Nanobody side chains on a ribbon-helix-helix protein

The surface our nanobody covers is mostly helical, a patch of leucines and other nonpolar side chains with polar residues among them. It belongs to a ribbon-helix-helix domain-containing protein from Alphaproteobacteria.

Target sequence: MSSDVRKRSVTIAGHRTSFSLEDAFWSELQGIATRRDMAIAELVAEVDEGRDGNLSSALRLYVLANLQGRLGRDRDPDMPSGHEEAPEDQ

Starting nanobody: QLQLVESGGGLVQAGGSLRLSCTASGSTYPMGWFRQGPGKEREFVASISWDGSITYYVDSVKGRFTISRDNAKNTLYLQMNSLKSEDTAVYYCAAIGLEGNRLEYHWGKGTRVTVSS

Predicted complex (target, then binder):
């Protein structure tokens, strides 16, 4: 659990929508929006439309599912420097 | 910082089985296995969600490999059955963990699997 859970709001079609996310999850959600060429409010609206539970939980799950899916799509996912070599010595 | 330690690699005859383990030093979110064969780029093998309910596999291992996790032990597993010479590789554990205020990918040092015919 992050100590940096904070309330956040976006405006969707003129209506304010609120949720709570840790900074790490919020940062990743913003990154997803950027990679999808979407405004953050549009992405939140998309998650809100498909959710079964509360929005904060749905956003966390969305972030984690996205990260897992990226593992499945990447041949060489982002890694710290020094992992390009053979596995013996880094 | 999150650390991942793989074990269970070794030499096995084609058609045989092997079980890999990866122990994490702390809580993780999605985890997965990658491998790098001789002269090849590292490739995705399998991934599993934080609660174990969602798995993905590369096509070449479907039906032969099973990914699982035991969160009480912070341990990821890969059961490899019906092994083939093309499965020869160094196998790497990967996990998403919290690094400061970011979700980051973390990698183990790998465990070597050699499948002899």
């Amino acid at each position: 659990m992050s100590s940096d859970v904070r309330k956040r709001s976006v405006t969707i079609a003129g209506h304010r929508t609120s949720f709570s996310l840790e900074d790490a999850f919020w940062s990743e959600l913003q990154g997803i929006a950027t990679r999808r060429d979407m405004a953050i409010a549009e992405l939140v609206a998309e998650v809100d439309e498909g959710r079964d539970g509360n929005l904060s939980s749905a956003l966390r799950l969305y972030v984690l599912a996205n990260l897992q899916g990226r593992l499945g799509r990447d041949r060489d996912p982002d890694m710290p420097s020094g992992h390009e070599e053979a596995p013996e010595d880094q | 910082q999150l650390q991942l330690v793989e074990s269970g690699g070794g030499l096995v005859q084609a058609g045989g089985s092997l079980r890999l383990s990866c122990t994490a030093s702390g809580s993780t979110y999605p985890m997965g296995w990658f491998r790098q064969g001789p002269g090849k780029e590292r490739e995705f093998v399998a991934s599993i969600s934080w609660d174990g309910s969602i798995t993905y596999y590369v096509d070449s291992v479907k039906g032969r490999f099973t990914i699982s996790r035991d969160n009480a032990k912070n341990t990821l597993y890969l059961q490899m059955n019906s092994l083939k010479s093309e499965d020869t590789a160094v196998y790497y554990c990967a996990a998403i963990g919290l690094e400061g205020n970011r979700l980051e990918y973390h990698w183990g040092k790998g465990t070597r699997v050699t499948v002899s015919s």

Every structure and outcome here is computed, and none is measured. Residues are numbered sequentially along each chain, without an antibody numbering scheme. All swaps are in the binder, and each candidate is built on and compared with the reference, the best design so far.

For binding to the target, is p.Tyr29Phe with p.Leu103Phe an upgrade or a downgrade?

Prediction: An upgrade. The pose shifts, and binder Phe103 keeps the leucine's contacts with target Ala24, Phe25 and Leu67 while adding Glu28. Binder residue 29, now without its hydroxyl, leaves target Phe25 but stays on Leu64, and binder Pro30 moves from target Leu64 to Leu67. A broad ring plausibly covers this nonpolar patch better, though this pair alone cannot divide the credit. Both swaps enter the reference.

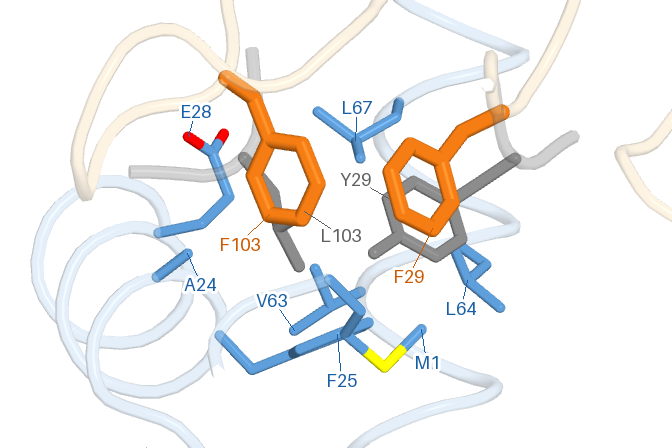
Swaps p.Leu103Phe and p.Tyr29Phe, with old side chains gray, new ones orange, and target residues including Ala24, Phe25, Glu28, Leu64 and Leu67 blue. In every panel, a dashed line is a polar contact in that particular model; only those that persist from model to model count as bonds in the text.

Is p.Ala94Pro with p.Arg102Val harmful or helpful to the complex?

Prediction: Very harmful. In the reference, binder Ala94 only grazes target Leu71, and binder Arg102 only grazes target Ala24. The candidate cannot be placed reliably, which such light contacts do not explain. Proline may disturb the strand leading into the binding loop, but either swap could be responsible.

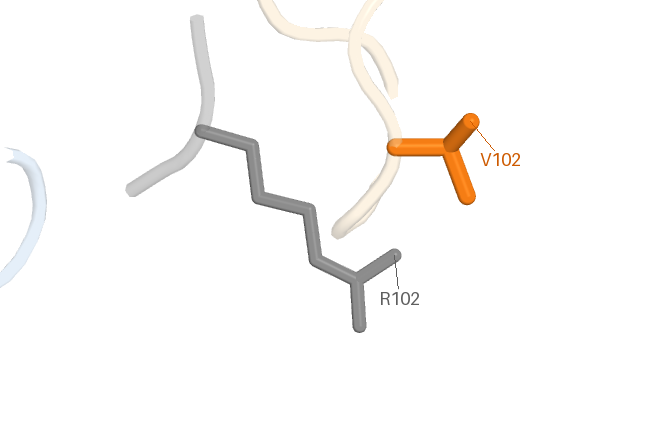
Swap p.Arg102Val laid onto the reference pose, with no target residue near enough to draw.

What's the verdict on p.Leu98Ile?

Prediction: Favourable, with better binding expected. Binder Leu98 rests on target Met1, whereas isoleucine rests on the helical Ala24. The pose shifts, and binder Ser49 gains a backbone hydrogen bond to target Gln68. A helix may offer a steadier seat than the end of a chain. This candidate becomes the reference.

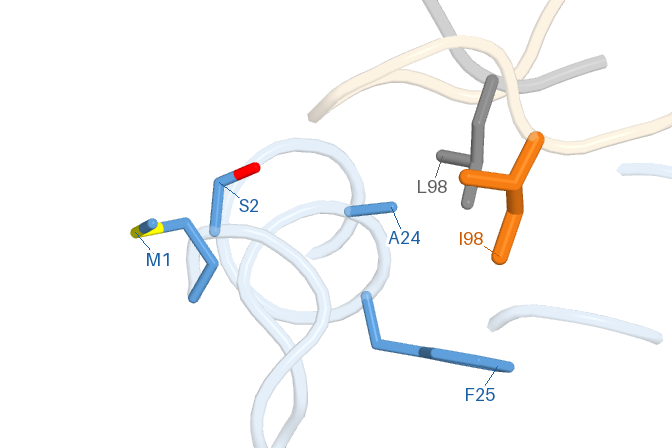
Swap p.Leu98Ile with target Met1, Ser2, Ala24 and Phe25.

Is the p.Phe103Leu variant an upgrade or a downgrade?

Prediction: A downgrade. Binder Phe103 spans target Ala24, Phe25, Glu28, Val63 and Leu67, while leucine, in a shifted pose, reaches only the first three. This swap isolates position 103 and suggests that the ring earns its place by covering two helical stretches more fully. Phenylalanine stays.

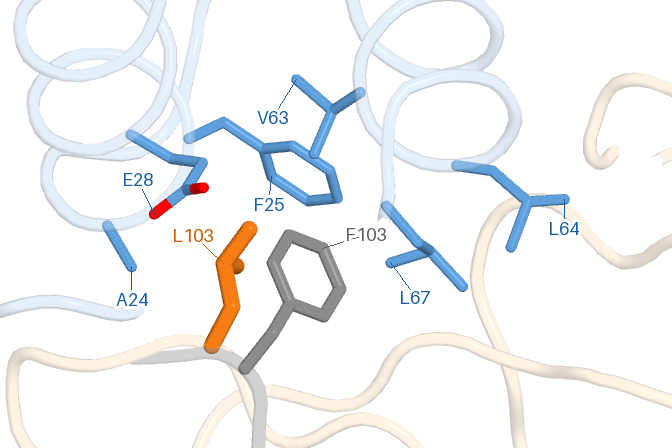
Swap p.Phe103Leu with target Ala24, Phe25, Glu28, Val63, Leu64 and Leu67.

Does p.Ile54Thr with p.Phe103Leu harm or help the complex?

Prediction: It harms it. Binder residue 54 keeps its backbone hydrogen bond to target Gln68. Binder Leu103 holds target Leu67 this time but still misses Val63. Added packing elsewhere, including binder Phe44 on target Leu71 and binder Trp50 on target Leu61, does not compensate. The result fits the loss of the ring and leaves threonine's own effect unclear.

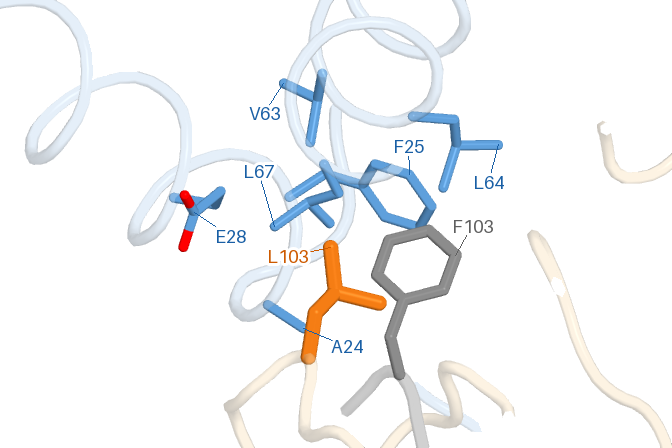
Swap p.Phe103Leu among target residues including Phe25, Val63 and Leu67.

What's the verdict on p.Ile98Tyr?

Prediction: Unfavourable, with far weaker modelled binding. Tyrosine keeps the isoleucine's contact with target Ala24 and adds a hydrogen bond to Asp4, but the pose moves. The ring may be too bulky for this seat, and an extra hydrogen bond does not guarantee a better interface.

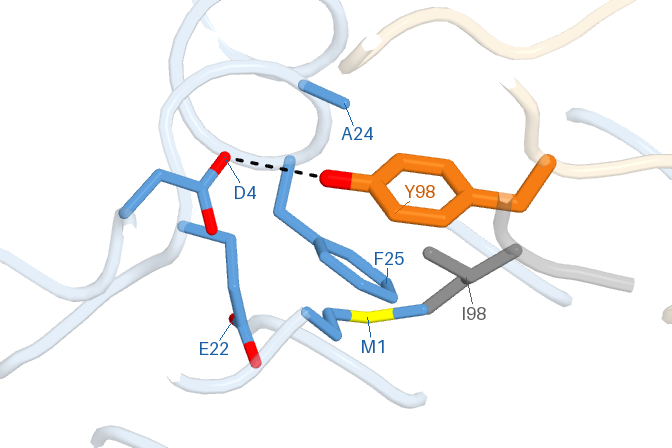
Swap p.Ile98Tyr with target Met1, Asp4, Glu22, Ala24 and Phe25.

Is p.Trp50Phe with p.Asn101Leu an upgrade or a downgrade?

Prediction: A large downgrade. Binder Trp50 lies against target Leu64, while the smaller phenylalanine merely brushes Gln68. Binder Asn101 meets target Ser2 and Asp23 and shares a backbone-to-backbone hydrogen bond with Ala24, while leucine finds no lasting partner. The pose shifts and two footholds go together, so neither swap takes the blame alone.

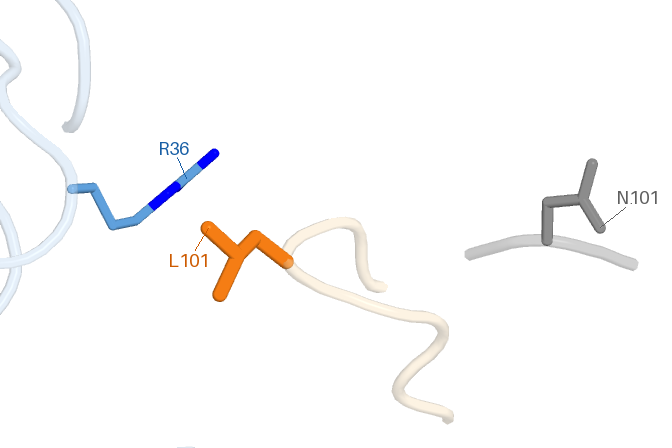
Swap p.Asn101Leu with target Arg36, the old binder laid onto the new pose.

Is p.Ser49Gly harmful or helpful to the complex?

Prediction: Neither; roughly neutral. Binder residue 49 hydrogen-bonds to target Gln68 through its backbone, which glycine also supplies, so the serine side chain appears dispensable. Binder Ile96 picks up target Leu71 without evident benefit. The reference keeps serine.

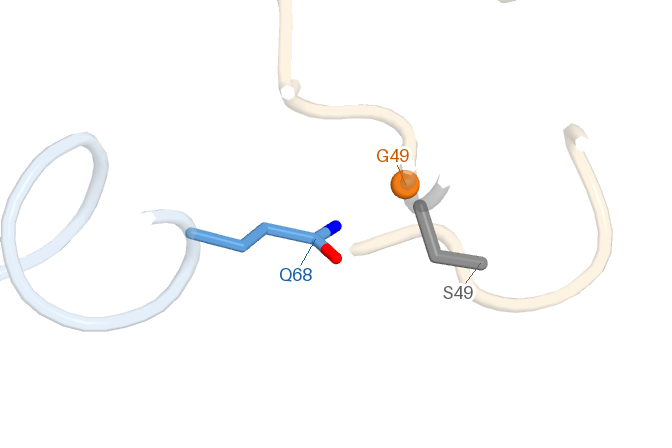
Swap p.Ser49Gly with target Gln68.

What's the verdict on p.Arg102Gln?

Prediction: Strongly unfavourable for computed binding. Binder Arg102 only skims target Ala24 and Ser27, yet with glutamine no dependable pose emerges. The contacts do not explain this. The positive charge might complement nearby target Asp23 and Glu28, or arginine might support its own loop. Either idea also fits the earlier candidate with valine here.

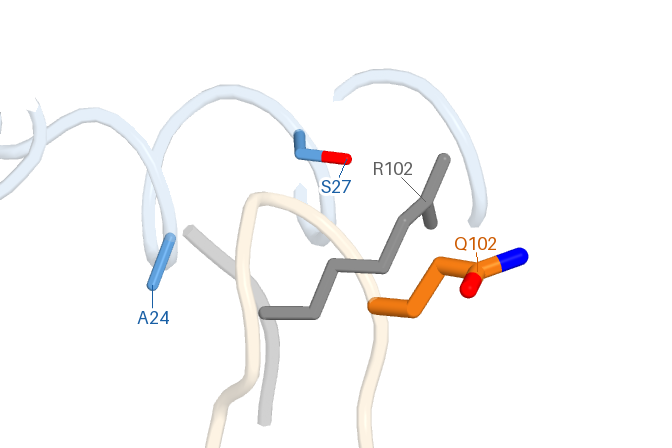
Swap p.Arg102Gln laid onto the reference pose, with target Ala24 and Ser27.

Is the p.Ile48Ser variant an upgrade or a downgrade?

Prediction: Neither; a sideways move. Isoleucine and serine both make only glancing contact with target Gln68. A considerable change in chemistry seems to matter little when the side chain contributes so little to the interface. The reference is unchanged.

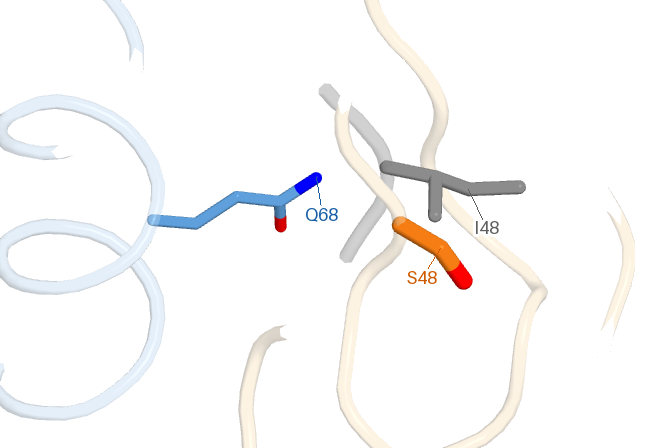
Swap p.Ile48Ser with target Gln68.

Is p.Ile98Phe harmful or helpful to the complex?

Prediction: Very harmful. Binder Ile98 sits on target Ala24, but the phenylalanine variant has no convincing placement. Both aromatic residues tried here fare badly, which points to ring size or shape more than to tyrosine's hydroxyl.

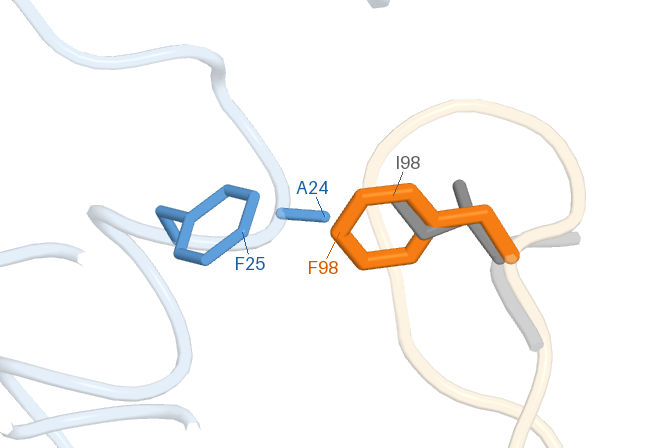
Swap p.Ile98Phe laid onto the reference pose, with target Ala24 and Phe25.

What's the verdict on p.Ser47Leu with p.Ile54Val?

Prediction: Unfavourable, with much weaker binding expected. Binder Ser47 and the backbone of Ile54 both hydrogen-bond to target Gln68, and after the swaps the pose is too uncertain to read. Valine retains the backbone groups, whereas leucine removes a hydroxyl and adds bulk. That makes position 47 the likelier cause, although it is not tested alone.

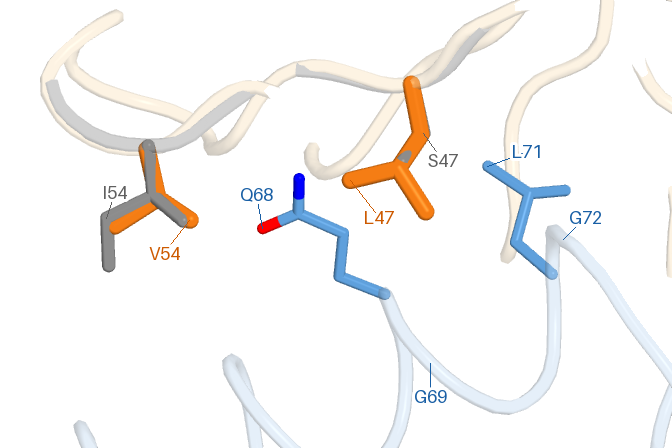
Swaps p.Ser47Leu and p.Ile54Val laid onto the reference pose, with target Gln68, Gly69, Leu71 and Gly72.

Is the p.Gly100Glu variant an upgrade or a downgrade?

Prediction: Neither; it ranks about level. Binder Gly100 hardly reaches target Ser2, and glutamate makes no consistent contact. The new charge probably faces solvent, where it costs and earns little. Glycine stays in the reference.

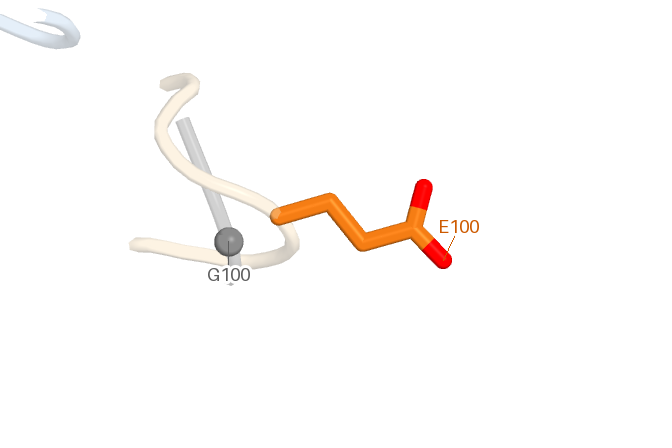
Swap p.Gly100Glu, with no target residue near enough to draw.

Does p.Phe103Arg harm or help the complex?

Prediction: It harms it greatly. The binder's ring covers target Ala24, Phe25, Glu28, Val63 and Leu67, and arginine leaves no trustworthy pose. Although target Glu28 offers an opposite charge, the rest of the patch is nonpolar, and burying a charged group there is probably costly.

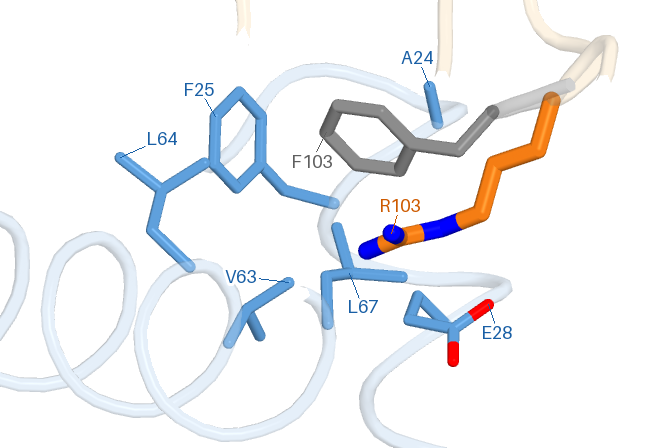
Swap p.Phe103Arg laid onto the reference pose, with target residues including Phe25, Glu28 and Leu67.

What's the verdict on p.Pro30Tyr with p.Tyr105Arg?

Prediction: Unfavourable, with a large fall in modelled binding. Binder Tyr30 keeps the proline's contacts with target Leu67 and Gln68, and also packs against Leu64 and hydrogen-bonds to its backbone. Binder residue 105 stays on target Leu71, joined by binder Ile96. These gains do not account for the result. Losing proline's rigidity may matter, but the two swaps are not separated.

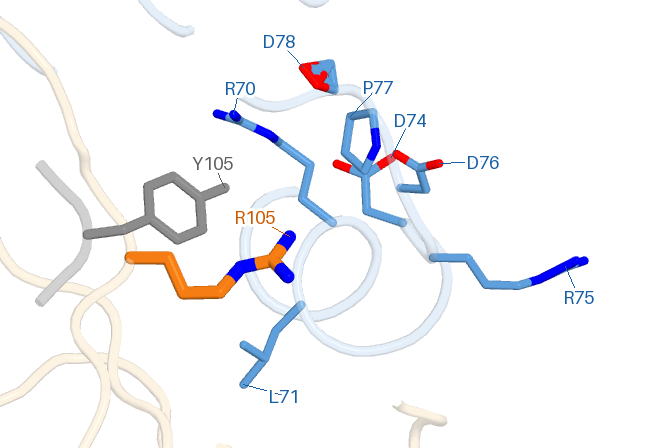
Swap p.Tyr105Arg with target residues including Arg70, Leu71, Asp74 and Asp76.

Is the p.Tyr105Lys variant an upgrade or a downgrade?

Prediction: An upgrade. Lysine preserves the tyrosine's packing on target Leu71 and adds a hydrogen bond to its backbone. Binder Pro30 also gains target Leu71, and binder Ile96 gains target Arg70 and Leu71. Lysine seems suited to this helix end, with a carbon chain for the leucine and an amine for a backbone carbonyl. Arginine shows no such bond in the previous pair, so charge alone may not suffice. Lys105 joins the reference.

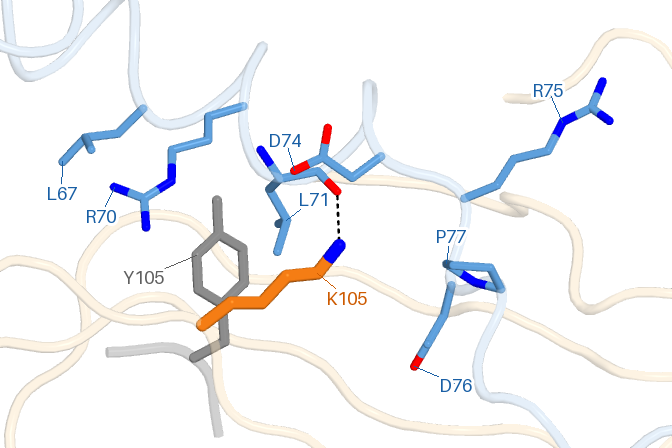
Swap p.Tyr105Lys with target residues including Leu67, Arg70, Leu71 and Asp76.

Is p.Gly32Arg with p.Phe103Ile harmful or helpful to the complex?

Prediction: Very harmful. In the reference, binder Gly32 lightly touches target Leu71, while binder Phe103 covers target Ala24, Phe25, Glu28 and Leu67 and makes a backbone hydrogen bond to Arg70. The candidate has no reliable arrangement on the target. Crowding by arginine, loss of the ring, or both could be responsible.

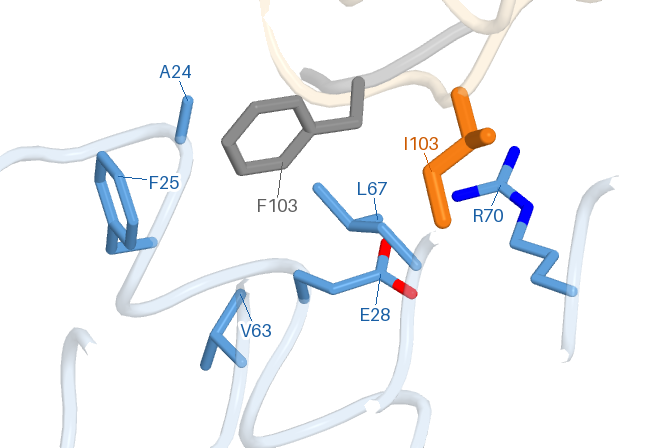
Swap p.Phe103Ile laid onto the reference pose, with target residues including Phe25, Leu67 and Arg70.

What's the verdict on p.Thr55Met?

Prediction: Neutral, with computed binding about the same. Threonine and methionine alike only brush target Gln68, so the longer side chain apparently finds nothing more to hold. The swap is not carried forward.

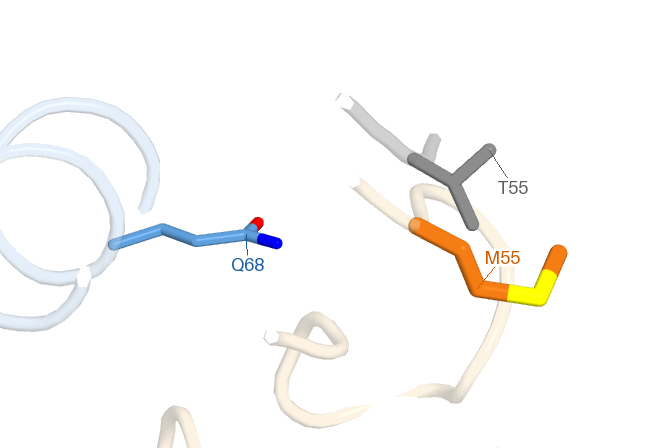
Swap p.Thr55Met with target Gln68.

The best design of the series carries p.Tyr29Phe, p.Leu98Ile, p.Leu103Phe and p.Tyr105Lys. It ranks far above the start, and its interface is predicted with moderate confidence.

Final sequence: QLQLVESGGGLVQAGGSLRLSCTASGSTFPMGWFRQGPGKEREFVASISWDGSITYYVDSVKGRFTISRDNAKNTLYLQMNSLKSEDTAVYYCAAIGIEGNRFEKHWGKGTRVTVSS

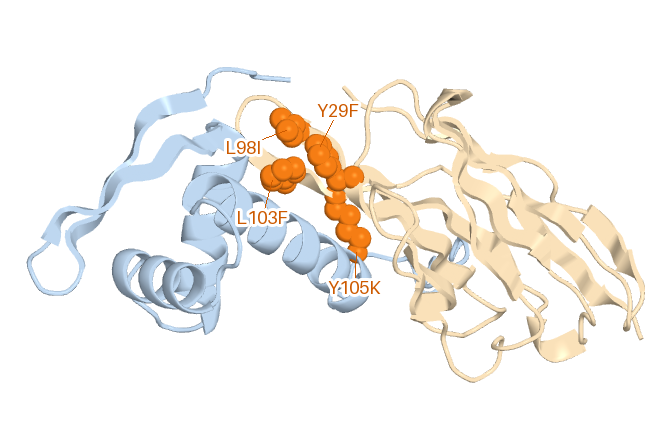
The whole final complex, with the target pale blue, the binder pale orange, and side chains that differ from the start as orange spheres.

So what does this target want from a binder? The predictions favour nonpolar coverage of its helices, with each side chain sized to its seat. At binder position 103 they favour phenylalanine, spanning target Ala24, Phe25, Glu28 and Leu67. At 98 they favour isoleucine against target Ala24, and at 105 lysine, which both packs on and hydrogen-bonds to target Leu71. Binder Phe29 and Trp50 cover target Leu64, and binder Pro30 and Ile96 cover target Leu67 and Leu71, though none of these four is tested alone.

Among polar features, the predictions favour keeping the hydrogen bonds to target Gln68 from binder Ser47 and the backbone of residue 54, and keeping binder Arg102 despite its sparse contacts. The swaps tried at binder positions 48, 49, 55 and 100 make little difference. The changes to avoid are an aromatic ring at 98, leucine or especially arginine at 103, and glutamine at 102, with more tentative warnings, drawn from paired swaps, against added bulk at 30, 32 and 47 and against replacing Trp50 and Asn101 together.